Client: My target is a peptidase A2 domain-containing protein from a marine sediment metagenome: MKFPYLTLPSITPLGKTIIDKVPILKIEFKEFYLNCMIDTGAHVSMMPAEFGVAIGLNIKRGEPLLITGIDNIAIPSYIHKVEFYVGKILCKIEVAFSEKFKFPYGLLGRRDFFDMFKIHFYQSEGFFELETY

My starting nanobody is: QVQLVESGGGLVQAGGSLRLSCAASGATLSLNDMTWFRQAPGKEREFVAAVELVDGDTTYLPSVKGRFTISRDNAKNTVYLQMSSLKPEDTAVYYCGGNRFYSPKTETKPDYWGQGTQVTVSS

How does it sit?

Consultant: Every structure and outcome here is computed, not measured, and numbering is sequential along each chain. The binder's CDR3 pairs backbones with the target's Glu31 and Tyr33 and reaches the helix bearing Glu50. CDR2 gathers around target Lys26, while CDR1 and the framework meet the strand around target Leu8.

Client: What about Ser30→Asn with Leu53→Trp? Ser30 grazes target Pro104, and Leu53 rests on target Leu6.

Consultant: That design ranks worse than the start, which remains the incumbent. No reliable pose emerges, so crowding by the bulky tryptophan is only a guess.

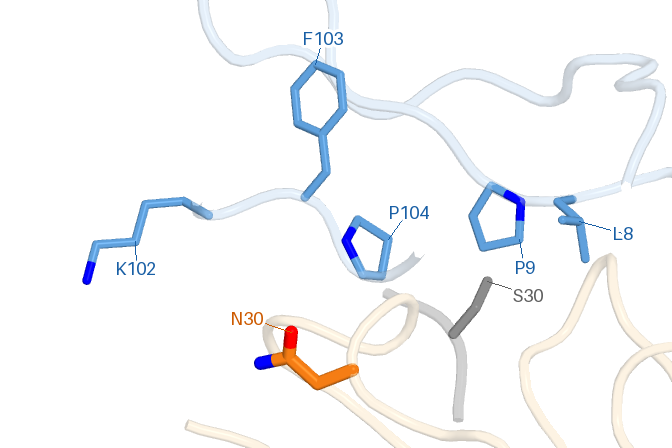
Ser30→Asn near target Leu8, Pro9 and Pro104, overlaid on the earlier pose, with the old side chain gray, the new orange and the target blue. Dashes in these pictures mark polar contacts in a single prediction; the text follows the consensus of the predictions, so the two can differ.

Client: And Leu53→Ile, Arg100→Ser and Tyr102→Asp? Besides Leu53's contact, Arg100 forms a salt bridge with target Glu50, and Tyr102 lies against target Phe32, Phe51 and Ala54.

Consultant: The calculation disfavors them and leaves the docking uncertain. A charged aspartate probably suits that hydrophobic patch poorly.

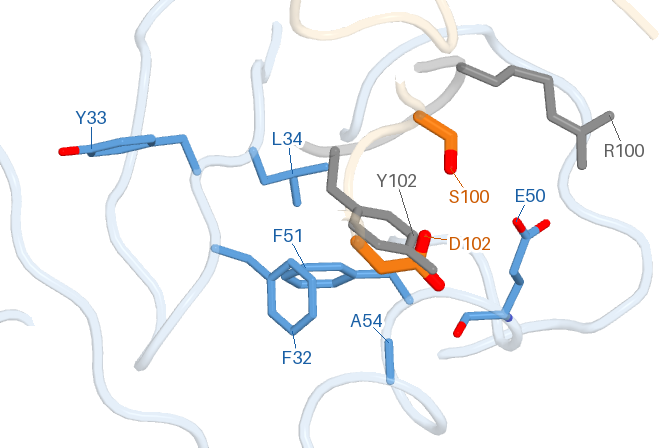
Tyr102→Asp and Arg100→Ser near target Phe32, Glu50 and Phe51, overlaid on the earlier pose.

Client: Take Glu52→Trp, Val54→Phe and Lys105→Val. Glu52 pairs with target Lys26, Val54 touches Lys26 and Asn35, and Lys105 lies along target residues 30 to 33.

Consultant: Predicted binding is weaker, with no dependable placement. Losing Glu52's charge and Lys105's hydrogen-bonding amine could both matter.

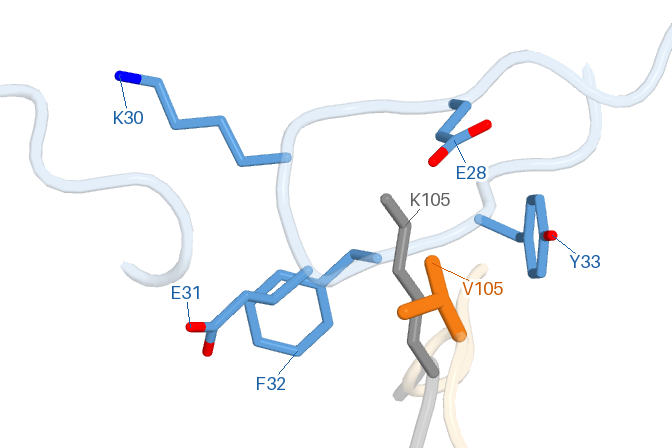
Lys105→Val beside target Glu31, Phe32 and Tyr33.

Client: How about Asp55→Ser and Ser103→Leu? Asp55 also makes a salt bridge to target Lys26, and Ser103 pairs backbones with target Tyr33.

Consultant: This design is inferior by the score. The model cannot place it firmly, leaving the cause open.

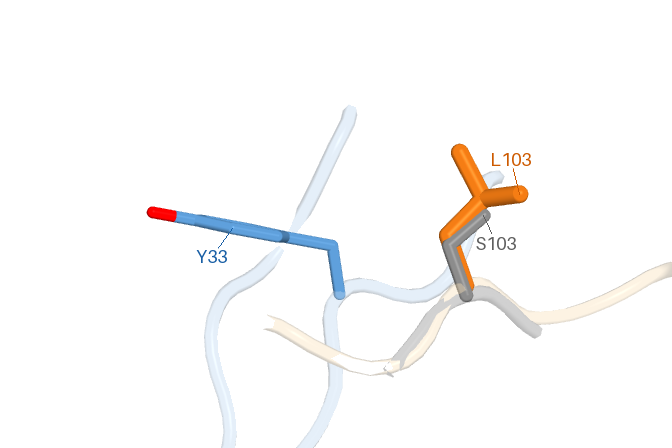
Ser103→Leu beside target Tyr33.

Client: Consider Glu52→Gly, Phe101→Asn and Tyr102→Ile. Phe101 covers target Pro48, Glu50 and Pro104, and the others hold the contacts already described.

Consultant: The combination is predicted to be deleterious, and its pose is unresolved. Removing a salt bridge and two aromatic rings may strip away too much.

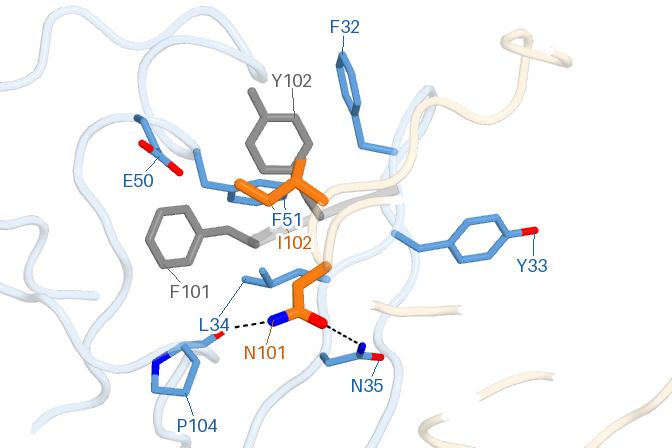
Phe101→Asn and Tyr102→Ile near target Phe32, Glu50 and Phe51.

Client: What of Val54→Asp, Phe101→Tyr and Ser103→Arg, at the contacts with target Lys26, Pro48 and Tyr33 respectively?

Consultant: It ranks worse, so the start stays. Without a trustworthy pose, I cannot single out a substitution.

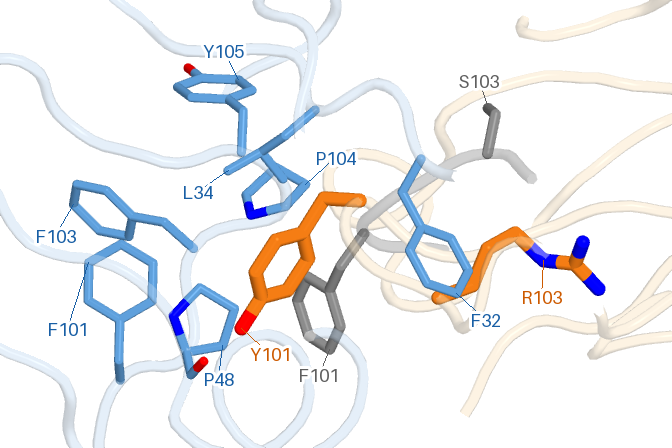
Phe101→Tyr and Ser103→Arg near target Phe32, Pro48 and Pro104, overlaid on the earlier pose.

Client: Now Ser30→Trp, Arg100→Lys and Phe101→Thr. Ser30 only brushes the target, while the other two both meet target Glu50.

Consultant: The calculation favors this design, making it the incumbent. Trp30 spreads over target Leu8, Asn35, Pro104 and Tyr105. Lys100 gives up the salt bridge, and Thr101 still touches Glu50. The indole's added hydrophobic contact plausibly outweighs the losses, though its effect is not isolated.

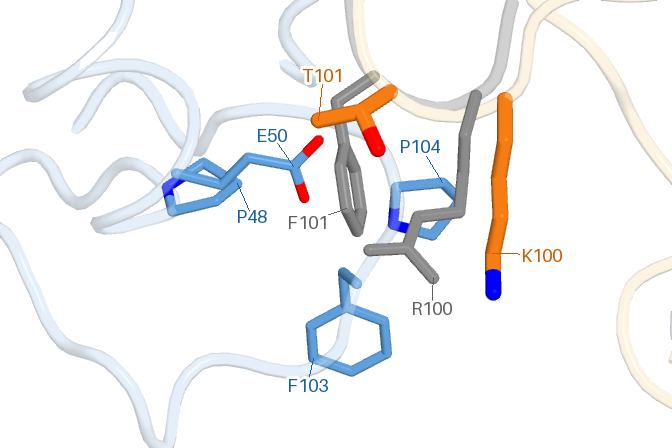
Phe101→Thr and Arg100→Lys near target Pro48, Glu50 and Pro104.

Client: From there, Asp55→Pro and Ser103→Ile? Those still hold the salt bridge to target Lys26 and the backbone bond to target Tyr33.

Consultant: Predicted binding is stronger, and both carry forward. Pro55 makes no lasting contact, but Ile103 keeps the backbone bond and leans on Tyr33. Its β-branched shape suits strand pairing, which may explain why it succeeds where the design with leucine does not. Proline might also stiffen CDR2.

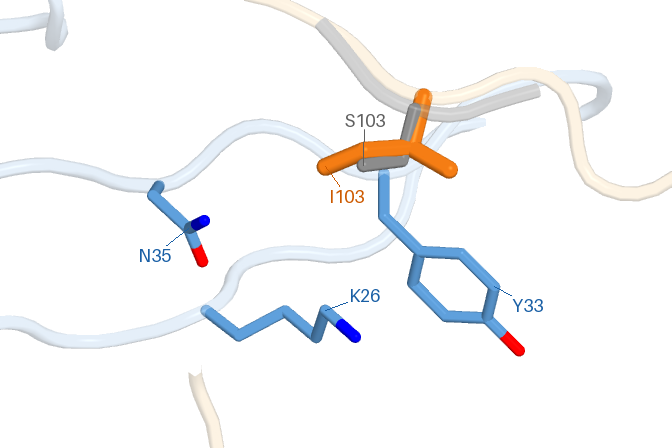
Ser103→Ile near target Tyr33 and Asn35.

Client: Next, Asp33→Ala, Val54→Ile and Asp57→Val. Asp33 skims target Lys26, Val54 now touches target Leu6 and Ile24 and bonds to Lys26 through its backbone, and Asp57 has no consistent partner.

Consultant: This is superior by the score and becomes the incumbent. Ile54 touches Leu6, while Ala33 and Val57 make little or no contact. Binder Leu29 gains target Phe103 and Pro104, and Leu53 gains Leu8, though Ile103 loses its packing against Tyr33. The benefit may come from the loops settling differently.

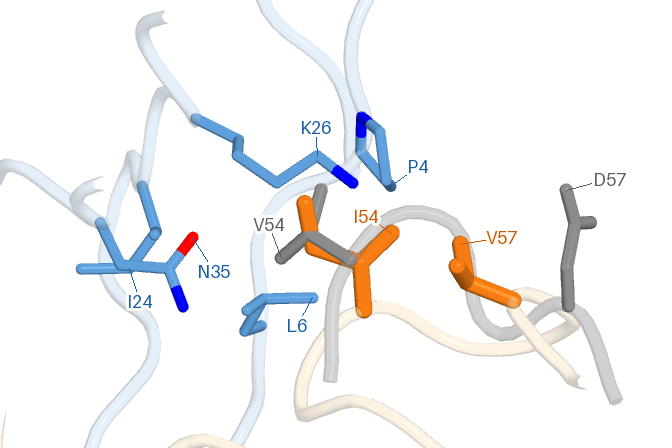
Val54→Ile and Asp57→Val near target Leu6, Ile24 and Lys26.

Client: What about Glu107→Tyr and Pro110→Ala? Neither original residue keeps contact with the target.

Consultant: They are predicted to be beneficial and join the incumbent. The new residues stay off the target too. Ile103 regains Tyr33 and Lys105 loses Phe32, but the contacts do not explain the gain.

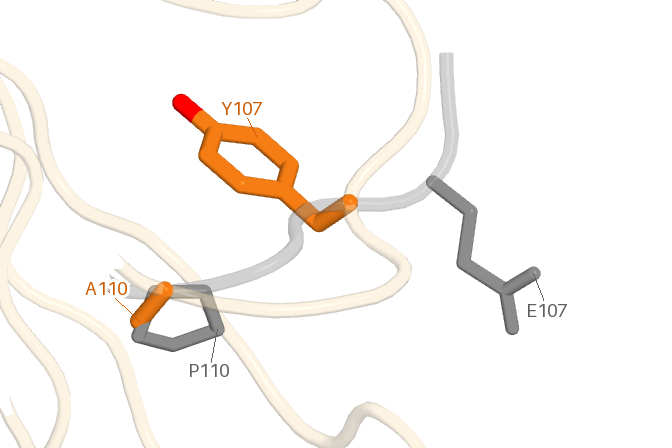
Glu107→Tyr and Pro110→Ala, with no target residue near enough to draw.

Client: Then Pro55→Gly, Tyr102→Phe and Ile103→Met? Pro55 grazes target Leu6, Tyr102 covers its hydrophobic patch, and Ile103 lies on target Tyr33.

Consultant: That ranks far worse. Phe102 and Met103 preserve their predecessors' contacts, and Gly55 adds backbone bonds to target Thr7. However, Leu29 loses target Ser10 and Pro104, and Trp30 loses Leu8. More flexible residues may let the binder shift, loosening CDR1.

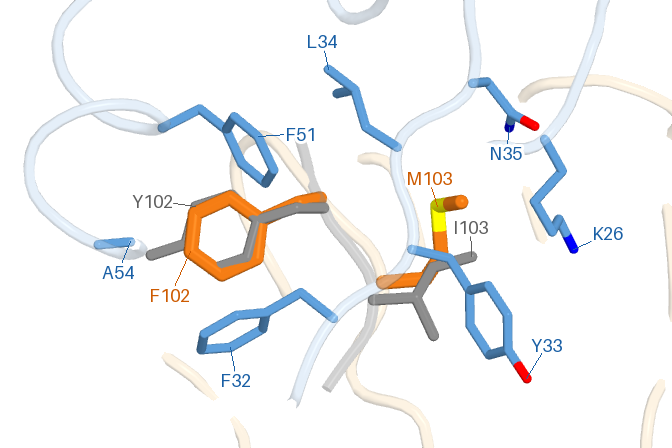
Tyr102→Phe and Ile103→Met near target Phe32, Tyr33 and Phe51.

Client: And Leu29→Arg with Lys105→Ala? Leu29 touches target Ser10, Ile11 and Pro104. Lys105 now forms a salt bridge with target Glu28 and hydrogen bonds to the backbone of Phe29 and Lys30.

Consultant: The pair is strongly disfavored by the calculation, and no credible pose results. Alanine cannot make lysine's side-chain bonds, and arginine brings charge to a largely nonpolar spot.

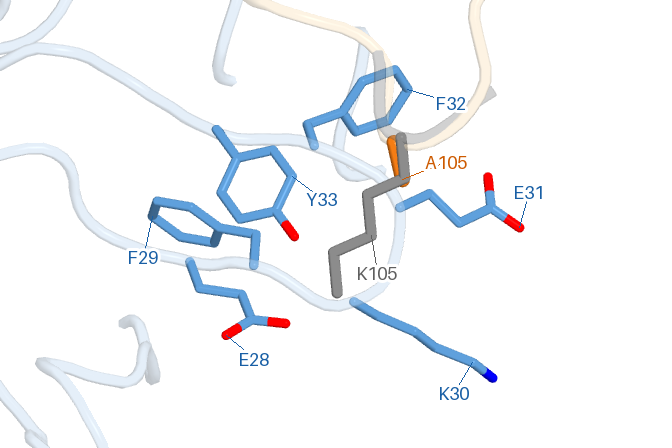
Lys105→Ala beside target Glu28, Phe29 and Lys30.

Client: Take Thr101→Lys, Ile103→Tyr and Lys105→Asn. Thr101 touches target Pro48 and hydrogen bonds to Glu50, while the others hold target Tyr33 and the Glu28 turn.

Consultant: Predicted binding is much weaker, with the placement in doubt. Asparagine is probably too short and, being neutral, cannot replace the salt bridge, although the other substitutions may share the cost.

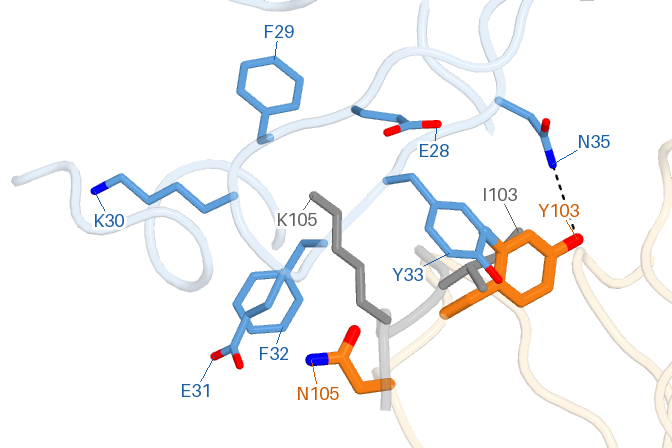
Lys105→Asn and Ile103→Tyr near target Glu28, Glu31 and Tyr33.

Client: How about Leu29→Val and Thr101→Tyr, where the old residues meet target Ile11 and Glu50 respectively?

Consultant: The design is inferior by the score. Val29 keeps only target Pro104, and Tyr101 adds contact with that proline but loses the Glu50 hydrogen bond. Shorter reach at 29 and the missing bond are both plausible costs.

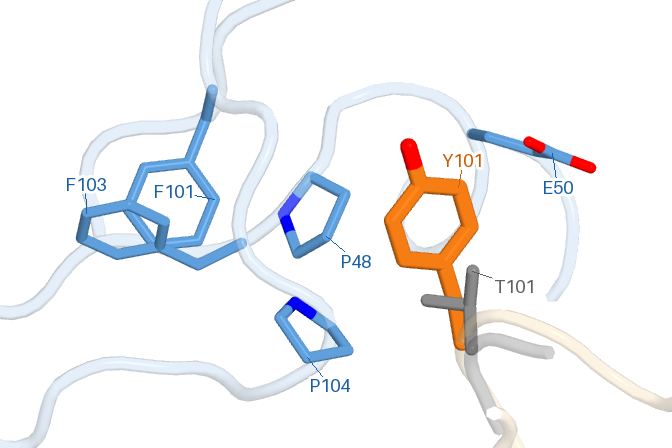
Thr101→Tyr near target Pro48, Glu50 and Pro104.

Client: Consider Asn32→Trp and Lys105→His. Asn32 hydrogen bonds to target Asn35 and the Pro104 backbone, and Lys105 sits in the Glu28 turn.

Consultant: These are predicted to be strongly deleterious. Trp32 touches target Leu6, Leu8, Ile24 and Tyr105, but loses the Asn35 hydrogen bond. His105 keeps the backbone bonds without the salt bridge, and Leu29 loses Ser10 and Pro104. The extra bulk apparently cannot compensate.

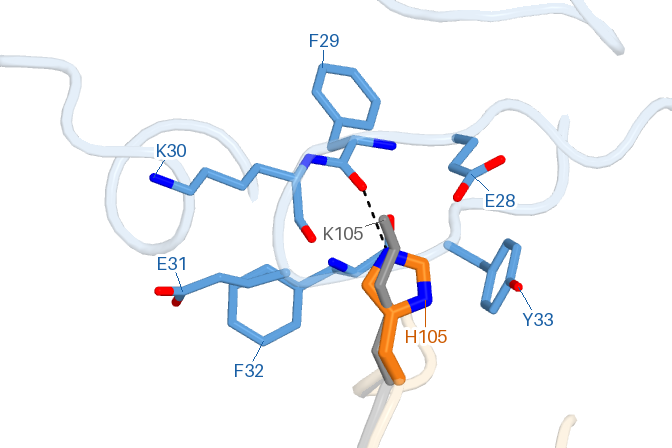
Lys105→His beside target Glu28, Glu31 and Tyr33.

Client: And Asn32→Ser with Leu53→Met? Asn32 has those same hydrogen bonds, and Leu53 rests on target Leu6 and Leu8.

Consultant: It ranks worse. Met53 keeps both leucines, but Ser32 only brushes Asn35, and Leu29 again loses contacts. Serine is likely too short to make asparagine's bonds.

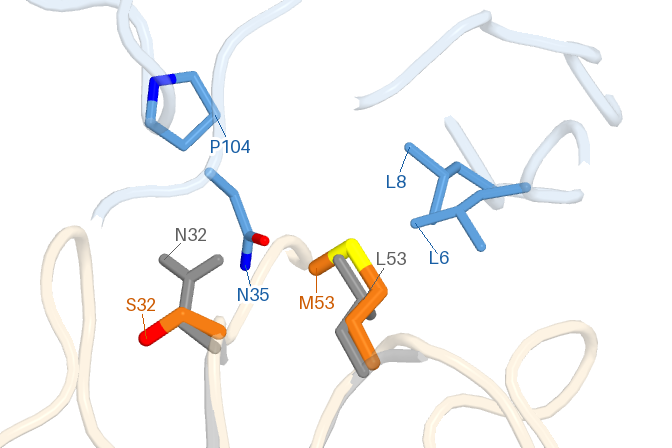
Leu53→Met and Asn32→Ser near target Leu6, Leu8 and Asn35.

Client: Which design is best overall?

Consultant: The incumbent carrying Ser30→Trp, Asp33→Ala, Val54→Ile, Asp55→Pro, Asp57→Val, Arg100→Lys, Phe101→Thr, Ser103→Ile, Glu107→Tyr and Pro110→Ala. It ranks far better than the start, with a confidently predicted interface.

Its sequence is: QVQLVESGGGLVQAGGSLRLSCAASGATLWLNAMTWFRQAPGKEREFVAAVELIPGVTTYLPSVKGRFTISRDNAKNTVYLQMSSLKPEDTAVYYCGGNKTYIPKTYTKADYWGQGTQVTVSS

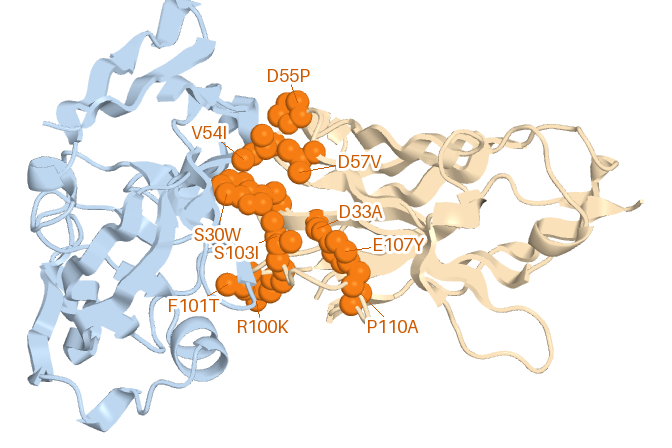
The final complex, with the target pale blue, the binder pale orange and side chains differing from the start as orange spheres.

Client: So what does this target want?

Consultant: Substitutions come in groups, so each preference is an inference. In CDR3, the predictions favor small, hydrogen-bonding Thr101 at target Glu50, aromatic Tyr102 on Phe32 and Phe51, β-branched Ile103 along Tyr33, and long, positive Lys105 at Glu28. They also favor hydrophobic Leu29, Trp30 and Leu53 across the target's Leu6 to Ile11 strand and Pro104 loop, with Asn32's amide bonding to target Asn35 and acidic Glu52 facing Lys26.

The starting salt bridges from binder positions 55 and 100 appear dispensable. Avoid replacing Lys105, Tyr102 or Asn32, shortening or charging Leu29, and trading specific polar bonds for bulk, since designs that do so all rank worse.